# Editing a minibinder against an Amycolatopsis L,D-transpeptidase

Target, an L,D-transpeptidase sequence from Amycolatopsis: TPTTSKAAPTTTKPKPKPKPAPPANPGVPCAAAAAASGTAACVDISAHQAWLLQGGKVVYGPVKMLPGRKSNPTPTGTFHVLSKEKMHLSKEFDNAEMPNSVFFYPGDAFHTGSLSVYSHGCIHLSAAASLKFFNTLHVGDVVQVVP

Starting binder: MSLLEFVAEEVYGLSAEEVREFRRALRKLSREELEELLGEARIAYRRAKREEEESMEKFKAGEISVLEAFKAYLRANNYYVAVKEIEKALKALQ

The predicted pose of the binder on its target:
């Protein structure tokens, strides 16, 4: 008679400790902004949306934004806040007012502007959203802009 | 020190107070003095604009920092504000 089929050996040894899980994805398309330890901004150009994050978690947004026109596109990539100006006068539009300016690239800033007319590269926000961005972001904070 | 040197010494964006100070100085000038200053300011702006464009190319090539390119933007913008303020002062005399 054939010997009994081998029972599969069972091990009772504890599994190795799992590595810590990475932090949950915050649900925005900005991996670098989500990885920042402080305040950061995320901009999705194609979706016309922006967010503020704190420690990788969304604390504000999505809000509507409007980027640069095709001939003067908003730069994409990972940037940092360069300066903040409560009111900036822009040379491109005969000293056009740019309320609540947060610069992240030479000549390009978040600011209060039209949500129906494309900019020349800046990121237009409503008055309420631009004020929130201005009051929340600090010089050096990550600003990630994805196409 | 000329009024244009005042503008140029501001390596950051001009504040509202600095713009008001510049306007007050302009009110002391004659039409002829304002016209001469406007000519000088336009030349300074064109030079600063070229320097901004060159700095941007160098930044994109990795030769200078983004902060250096941003300062060149601000300098050109400061001269542009000066040009527009002088133009306003001349218009106010008409």
């Amino acid at each position: 008679t054939p010997t009994t089929s081998k029972a599969a050996p069972t091990t009772t040894k504890p599994k190795p400790k799992p590595k810590p899980a990475p932090p949950a994805n915050p649900g925005v398309p900005c991996a670098a902004a989500a990885a920042a330890s402080g305040t950061a901004a995320c901009v999705d150009i194609s979706a016309h949306q922006a967010w503020l994050l704190q420690g990788g978690k969304v604390v504000y947004g999505p809000v509507k934004m409007l980027p640069g026109r095709k001939s003067n596109p908003t730069p994409t990539g990972t940037f940092h806040v360069l300066s903040k100006e409560k009111m900036h006068l822009s040379k491109e539009f005969d000293n056009a007012e740019m309320p609540n300016s947060v610069f992240f690239y030479p000549g390009d800033a978040f600011h209060t502007g039209s949500l129906s007319v494309y900019s020349h590269g800046c990121i237009h926000l409503s008055a309420a959203a631009s004020l929130k961005f201005f009051n929340t972001l600090h010089v050096g904070d990550v600003v990630q802009v994805v196409p | 020190m000329s009024l244009l040197e005042f503008v140029a010494e501001e390596v950051y964006g001009l504040s509202a107070e600095e713009v008001r100070e510049f306007r007050r100085a302009l009110r002391k000038l004659s039409r002829e003095e304002l016209e001469e200053l406007l000519g000088e300011a336009r030349i300074a702006y064109r030079r600063a604009k070229r320097e901004e464009e060159e700095s941007m190319e160098k930044f994109k090539a990795g030769e200078i920092s983004v902060l250096e390119a941003f300062k060149a933007y601000l300098r050109a913008n400061n001269y542009y504000v000066a040009v527009k303020e002088i133009e306003k002062a001349l218009k106010a005399l008409q």

All structures and outcomes here are computed predictions, with no experiment behind them.

## Step 1: F70→R and N77→E

Problem: Binder F70 rests on target L82, S83, F103 and P106, while binder N77 hydrogen-bonds to the backbone of target L89 and K91. With F70→R and N77→E, is the binder predicted to become less sticky?

Solution: Yes, far less sticky, so the starting design remains the baseline. No reliable bound arrangement emerges. New charges probably suit these sites poorly, though either edit could be responsible.

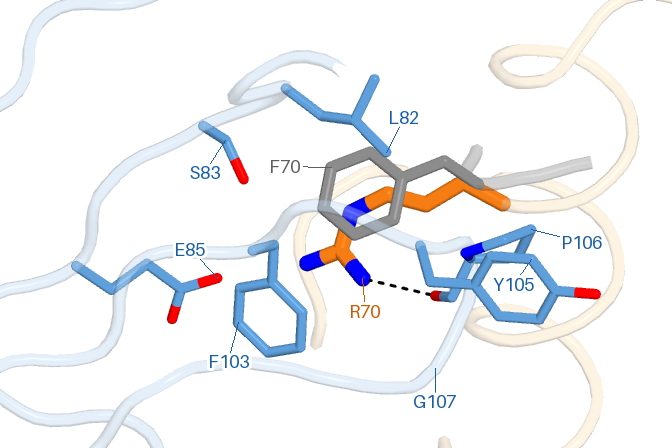
F70→R near target L82, F103 and P106, with the old side chain gray, the new one orange and target residues blue. The close-ups each come from a single predicted structure, whose polar contacts are dashed; the description keeps to bonds found in a majority of the models.

## Step 2: E52→R and N77→D

Problem: Binder E52, on helix 3, forms a salt bridge with target K91, and N77, on helix 4, holds the target backbone. What affinity change is expected from E52→R with N77→D?

Solution: A large predicted decrease, and the baseline stays. R52 pairs with target E92 and D77 hydrogen-bonds to target H88. These links apparently cannot replace the original ones, and binder K84 also loses its salt bridge to target D94.

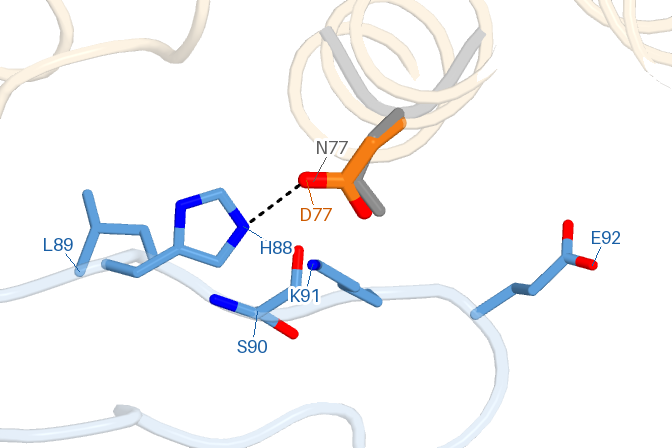
N77→D near target H88, L89 and K91, with the old binder overlaid on the new pose.

## Step 3: E52→D and M56→E

Problem: On helix 3, binder E52 pairs with target K91, and M56 lies against target Y105 and P106. Judge E52→D with M56→E: does predicted binding drop?

Solution: Yes, it drops, and neither edit is kept. D52 preserves the salt bridge, but E56 makes no lasting contact. Losing methionine's nonpolar packing is the likelier cause.

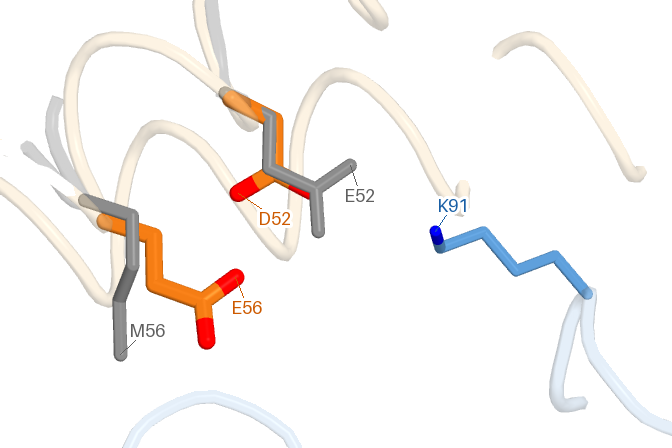
E52→D and M56→E with target K91, the old binder overlaid on the new pose.

## Step 4: F70→W and Y73→H

Problem: Binder F70 covers the patch around target L82. One turn along, Y73 touches target H88, K91, F103 and G107, hydrogen-bonding to H88. Up, down, or flat: predicted binding after F70→W and Y73→H?

Solution: Far down, so the baseline stands. The binder cannot be placed with confidence. Tryptophan may crowd its site, or histidine may cover too little of tyrosine's.

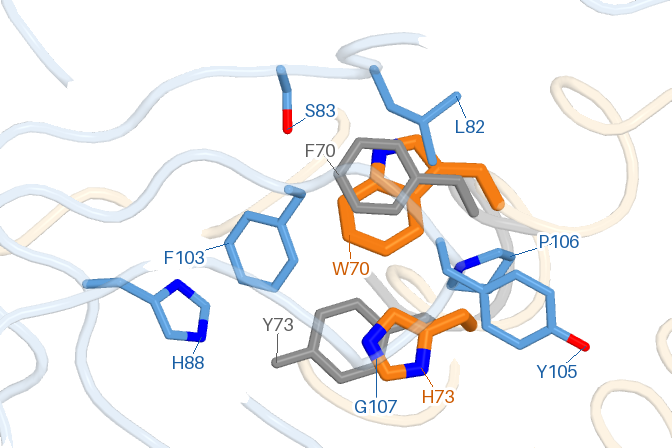
F70→W and Y73→H near target L82, H88 and F103.

## Step 5: K84→F

Problem: Binder K84, on helix 4, touches target D94 and N95 and forms a salt bridge with D94. Does K84→F make the modelled binder less sticky?

Solution: Yes, much less, and the edit is dropped. The binder docks differently, with F84 against target P75. The lost charge pair probably helps hold the original orientation.

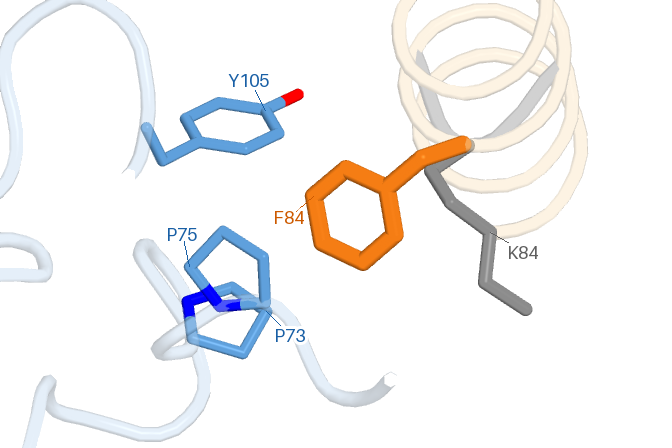
K84→F with target P73, P75 and Y105, the old binder overlaid on the new pose.

## Step 6: R46→E and F70→H

Problem: Binder R46, on helix 3, has no stable target contact, while F70 meets target L82, S83, F103 and P106. How is affinity expected to change with R46→E and F70→H?

Solution: It is predicted to increase, and both edits enter the baseline. H70 keeps the packing on L82, F103 and P106 and hydrogen-bonds to S83. A compact polar ring plausibly suits a greasy patch containing a hydroxyl. E46 has no stable contact either, but its contribution cannot be excluded.

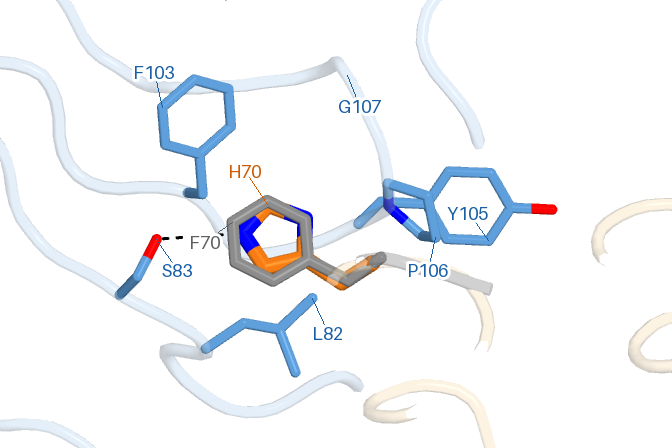
F70→H beside target L82, S83, F103 and P106.

## Step 7: V66→A

Problem: Binder V66, on helix 4, sits against target L82 and P106. Judge V66→A: does computed binding drop?

Solution: No, it climbs, and A66 joins the baseline. Alanine keeps both contacts. Binder F59 now reaches target P106 and H70 hydrogen-bonds to the backbone of target G107, although M56 leaves target Y105. The gain may come from this settling of neighbours.

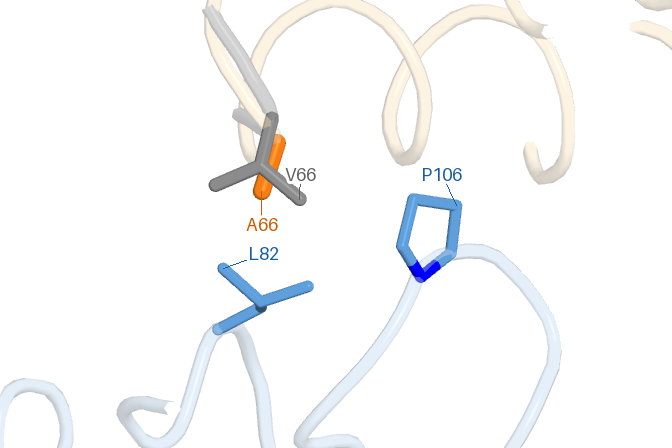
V66→A beside target L82 and P106.

## Step 8: V19→I and K71→L

Problem: Neither binder V19, on helix 2, nor K71, on helix 4, consistently touches the target. Up, down, or flat: predicted binding after V19→I and K71→L?

Solution: Up, and both are carried forward. I19 just grazes target L89, and L71 has no regular partner. Binder Y12 gains contact with target S83, while E52 comes near the like-charged target E92. These contacts do not clearly explain the gain.

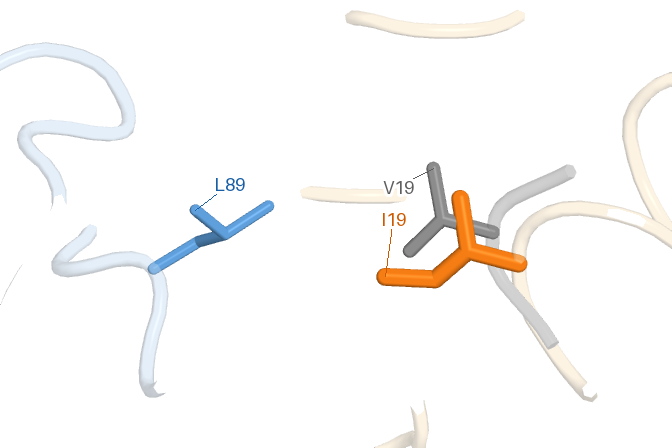
V19→I near target L89.

## Step 9: A66→L and K84→R

Problem: Binder A66 touches target L82 and P106, while K84 pairs with target D94 and touches N95. With A66→L and K84→R, is the binder predicted to be less sticky?

Solution: No, about equally sticky, so the baseline is unchanged. L66 adds target Y105, but binder F59 and A69 lose their packing, possibly an even trade. R84 retains the salt bridge, suggesting that either positive side chain can serve.

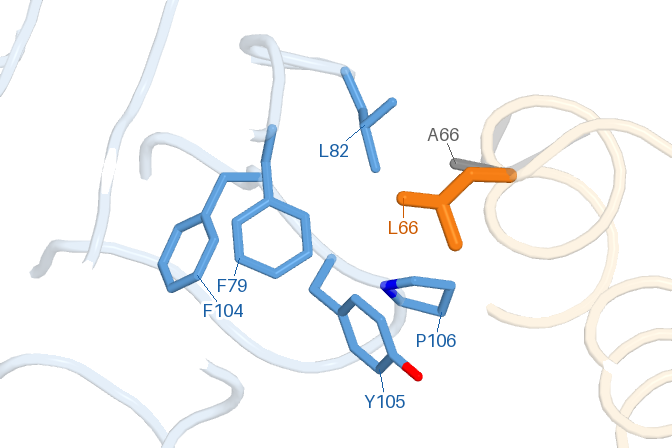
A66→L near target L82, Y105 and P106.

## Step 10: H70→F and N77→E

Problem: Binder H70 hydrogen-bonds to target S83 and G107, and N77 to the backbone of target L89 and K91. What is the expected affinity change for H70→F with N77→E?

Solution: A large predicted decrease, and both are discarded. F70 covers the same patch without histidine's hydrogen bonds. E77 bonds to target H88 and the K91 backbone but loses L89. Lost polar contacts at either position could explain the fall.

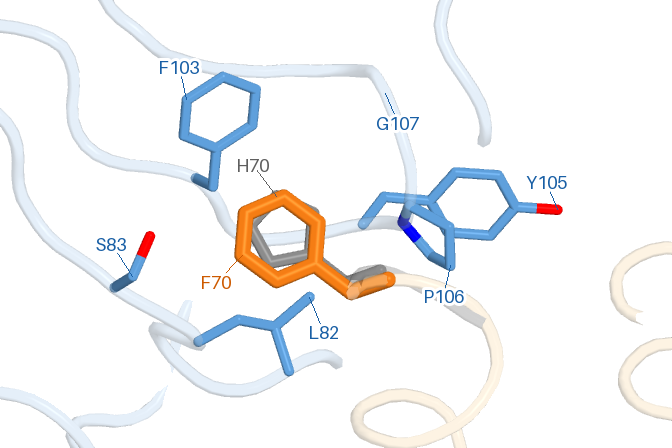
H70→F near target S83, F103 and G107.

## Step 11: M56→F

Problem: In the current baseline, binder M56 lies against target Y105 and P106. Judge M56→F: does modelled binding drop?

Solution: No, it holds roughly steady, and M56 stays. F56 touches the same two residues, so this surface seems to accept either large nonpolar side chain.

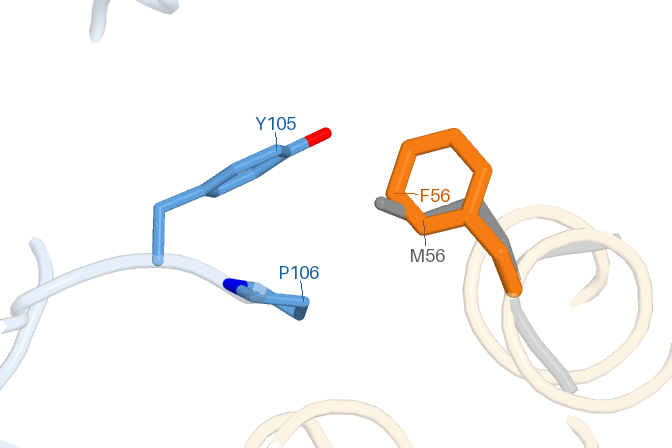
M56→F beside target Y105 and P106.

## Step 12: G13→Q and V81→N

Problem: Binder G13, in a loop, skims target E85, and V81, on helix 4, brushes target L89 and N95. Up, down, or flat: predicted binding after G13→Q and V81→N?

Solution: Down, so neither is kept. Q13 touches E85 and hydrogen-bonds to the backbone of the target's K84. N81 bonds to N95 and the L89 backbone, while binder Y80 loses contact with N95. The new bonds may not repay the cost of shedding water or replacing a loop glycine.

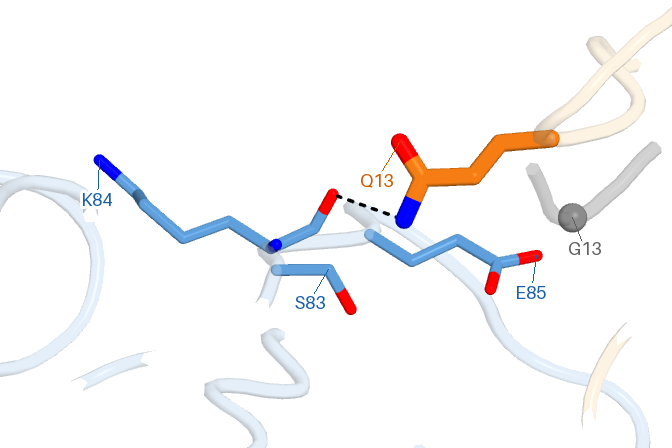
G13→Q near target S83, K84 and E85.

## Step 13: M56→V and A76→W

Problem: Binder M56 meets target Y105 and P106, and A76, on helix 4, touches target K91. Do M56→V and A76→W make the modelled binder less sticky?

Solution: Yes, less sticky, and the baseline remains. V56 falls out of contact. W76 still touches K91, but binder E52 loses its salt bridge to that lysine. Valine may be too short, and tryptophan may disturb the charge pair.

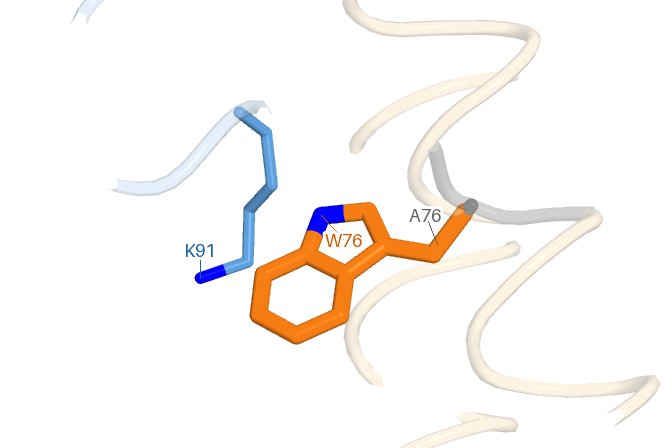
A76→W beside target K91.

## Step 14: F59→W and Y73→W

Problem: Binder F59, on helix 3, rests on target Y105 and P106, while Y73 contacts target H88, K91, F103 and G107. What affinity change is expected from F59→W with Y73→W?

Solution: A large predicted decrease, so both are dropped. W59 keeps the same partners. W73 trades K91 for target E92 and moves its hydrogen bond from H88 to E92, while binder A66 loses target L82. The larger rings probably distort the fit.

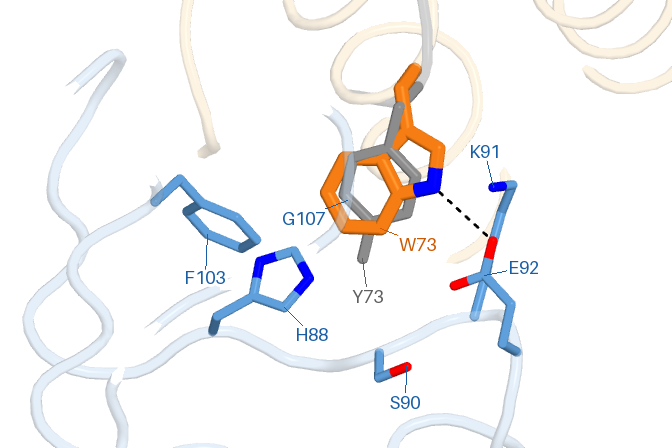
Y73→W near target H88, E92 and F103.

## Step 15: E10→R and Y73→F

Problem: Binder E10, in a loop, has no persistent target contact, while Y73 packs around target H88 and hydrogen-bonds to it. Judge E10→R with Y73→F: does predicted binding drop?

Solution: No, it climbs, and both join the baseline. F73 keeps target H88, F103 and G107, giving up the hydrogen bond and the K91 contact. R10 finds no steady partner. The hydroxyl appears dispensable, but the contacts do not explain the gain, and neither edit can be credited alone.

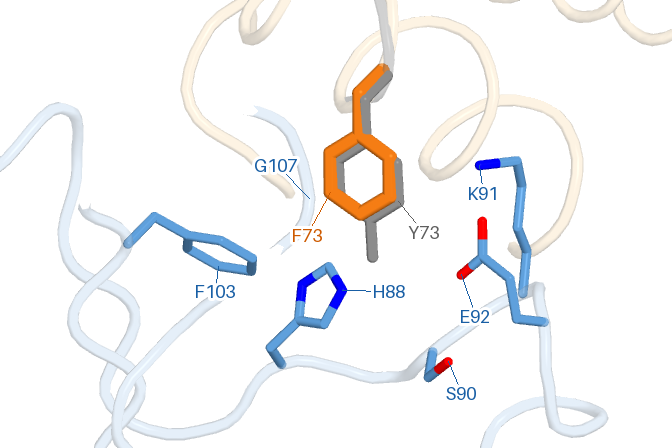
Y73→F near target H88, F103 and G107.

## What the predictions favor

The best design carries E10→R, V19→I, R46→E, V66→A, F70→H, K71→L and Y73→F. It has a confidently modelled interface and is predicted to bind far better than the start.

Final binder: MSLLEFVAERVYGLSAEEIREFRRALRKLSREELEELLGEARIAYERAKREEEESMEKFKAGEISALEAHLAFLRANNYYVAVKEIEKALKALQ

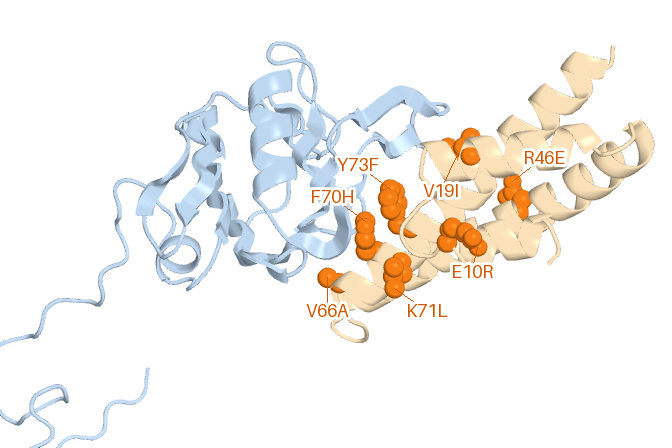
The final complex, with the target pale blue, the binder pale orange and side chains that differ from the start as orange spheres.

Binder helix 4 carries most of the interface. Against the patch around target L82, F103 and P106, the predictions favor alanine over valine at 66, histidine at 70 for packing plus hydrogen bonds, and phenylalanine at 73. Along the target stretch from L89 to N95, they favor keeping a small A76, the backbone-bonding N77, the aromatic Y80 and a positive charge at 84 facing target D94.

On helix 3, they favor an acid at 52 for target K91, methionine or phenylalanine at 56, and phenylalanine at 59 over target Y105 and P106.

The clearest edit to avoid is K84→F. Designs with an acid at 77, arginine at 52 or 70, histidine at 73, glutamate or valine at 56, or tryptophan at 59, 70, 73 or 76 also have weaker predicted binding, though that evidence comes from paired edits. Extra hydrogen bonds, as at 13 and 81, do not guarantee a better design.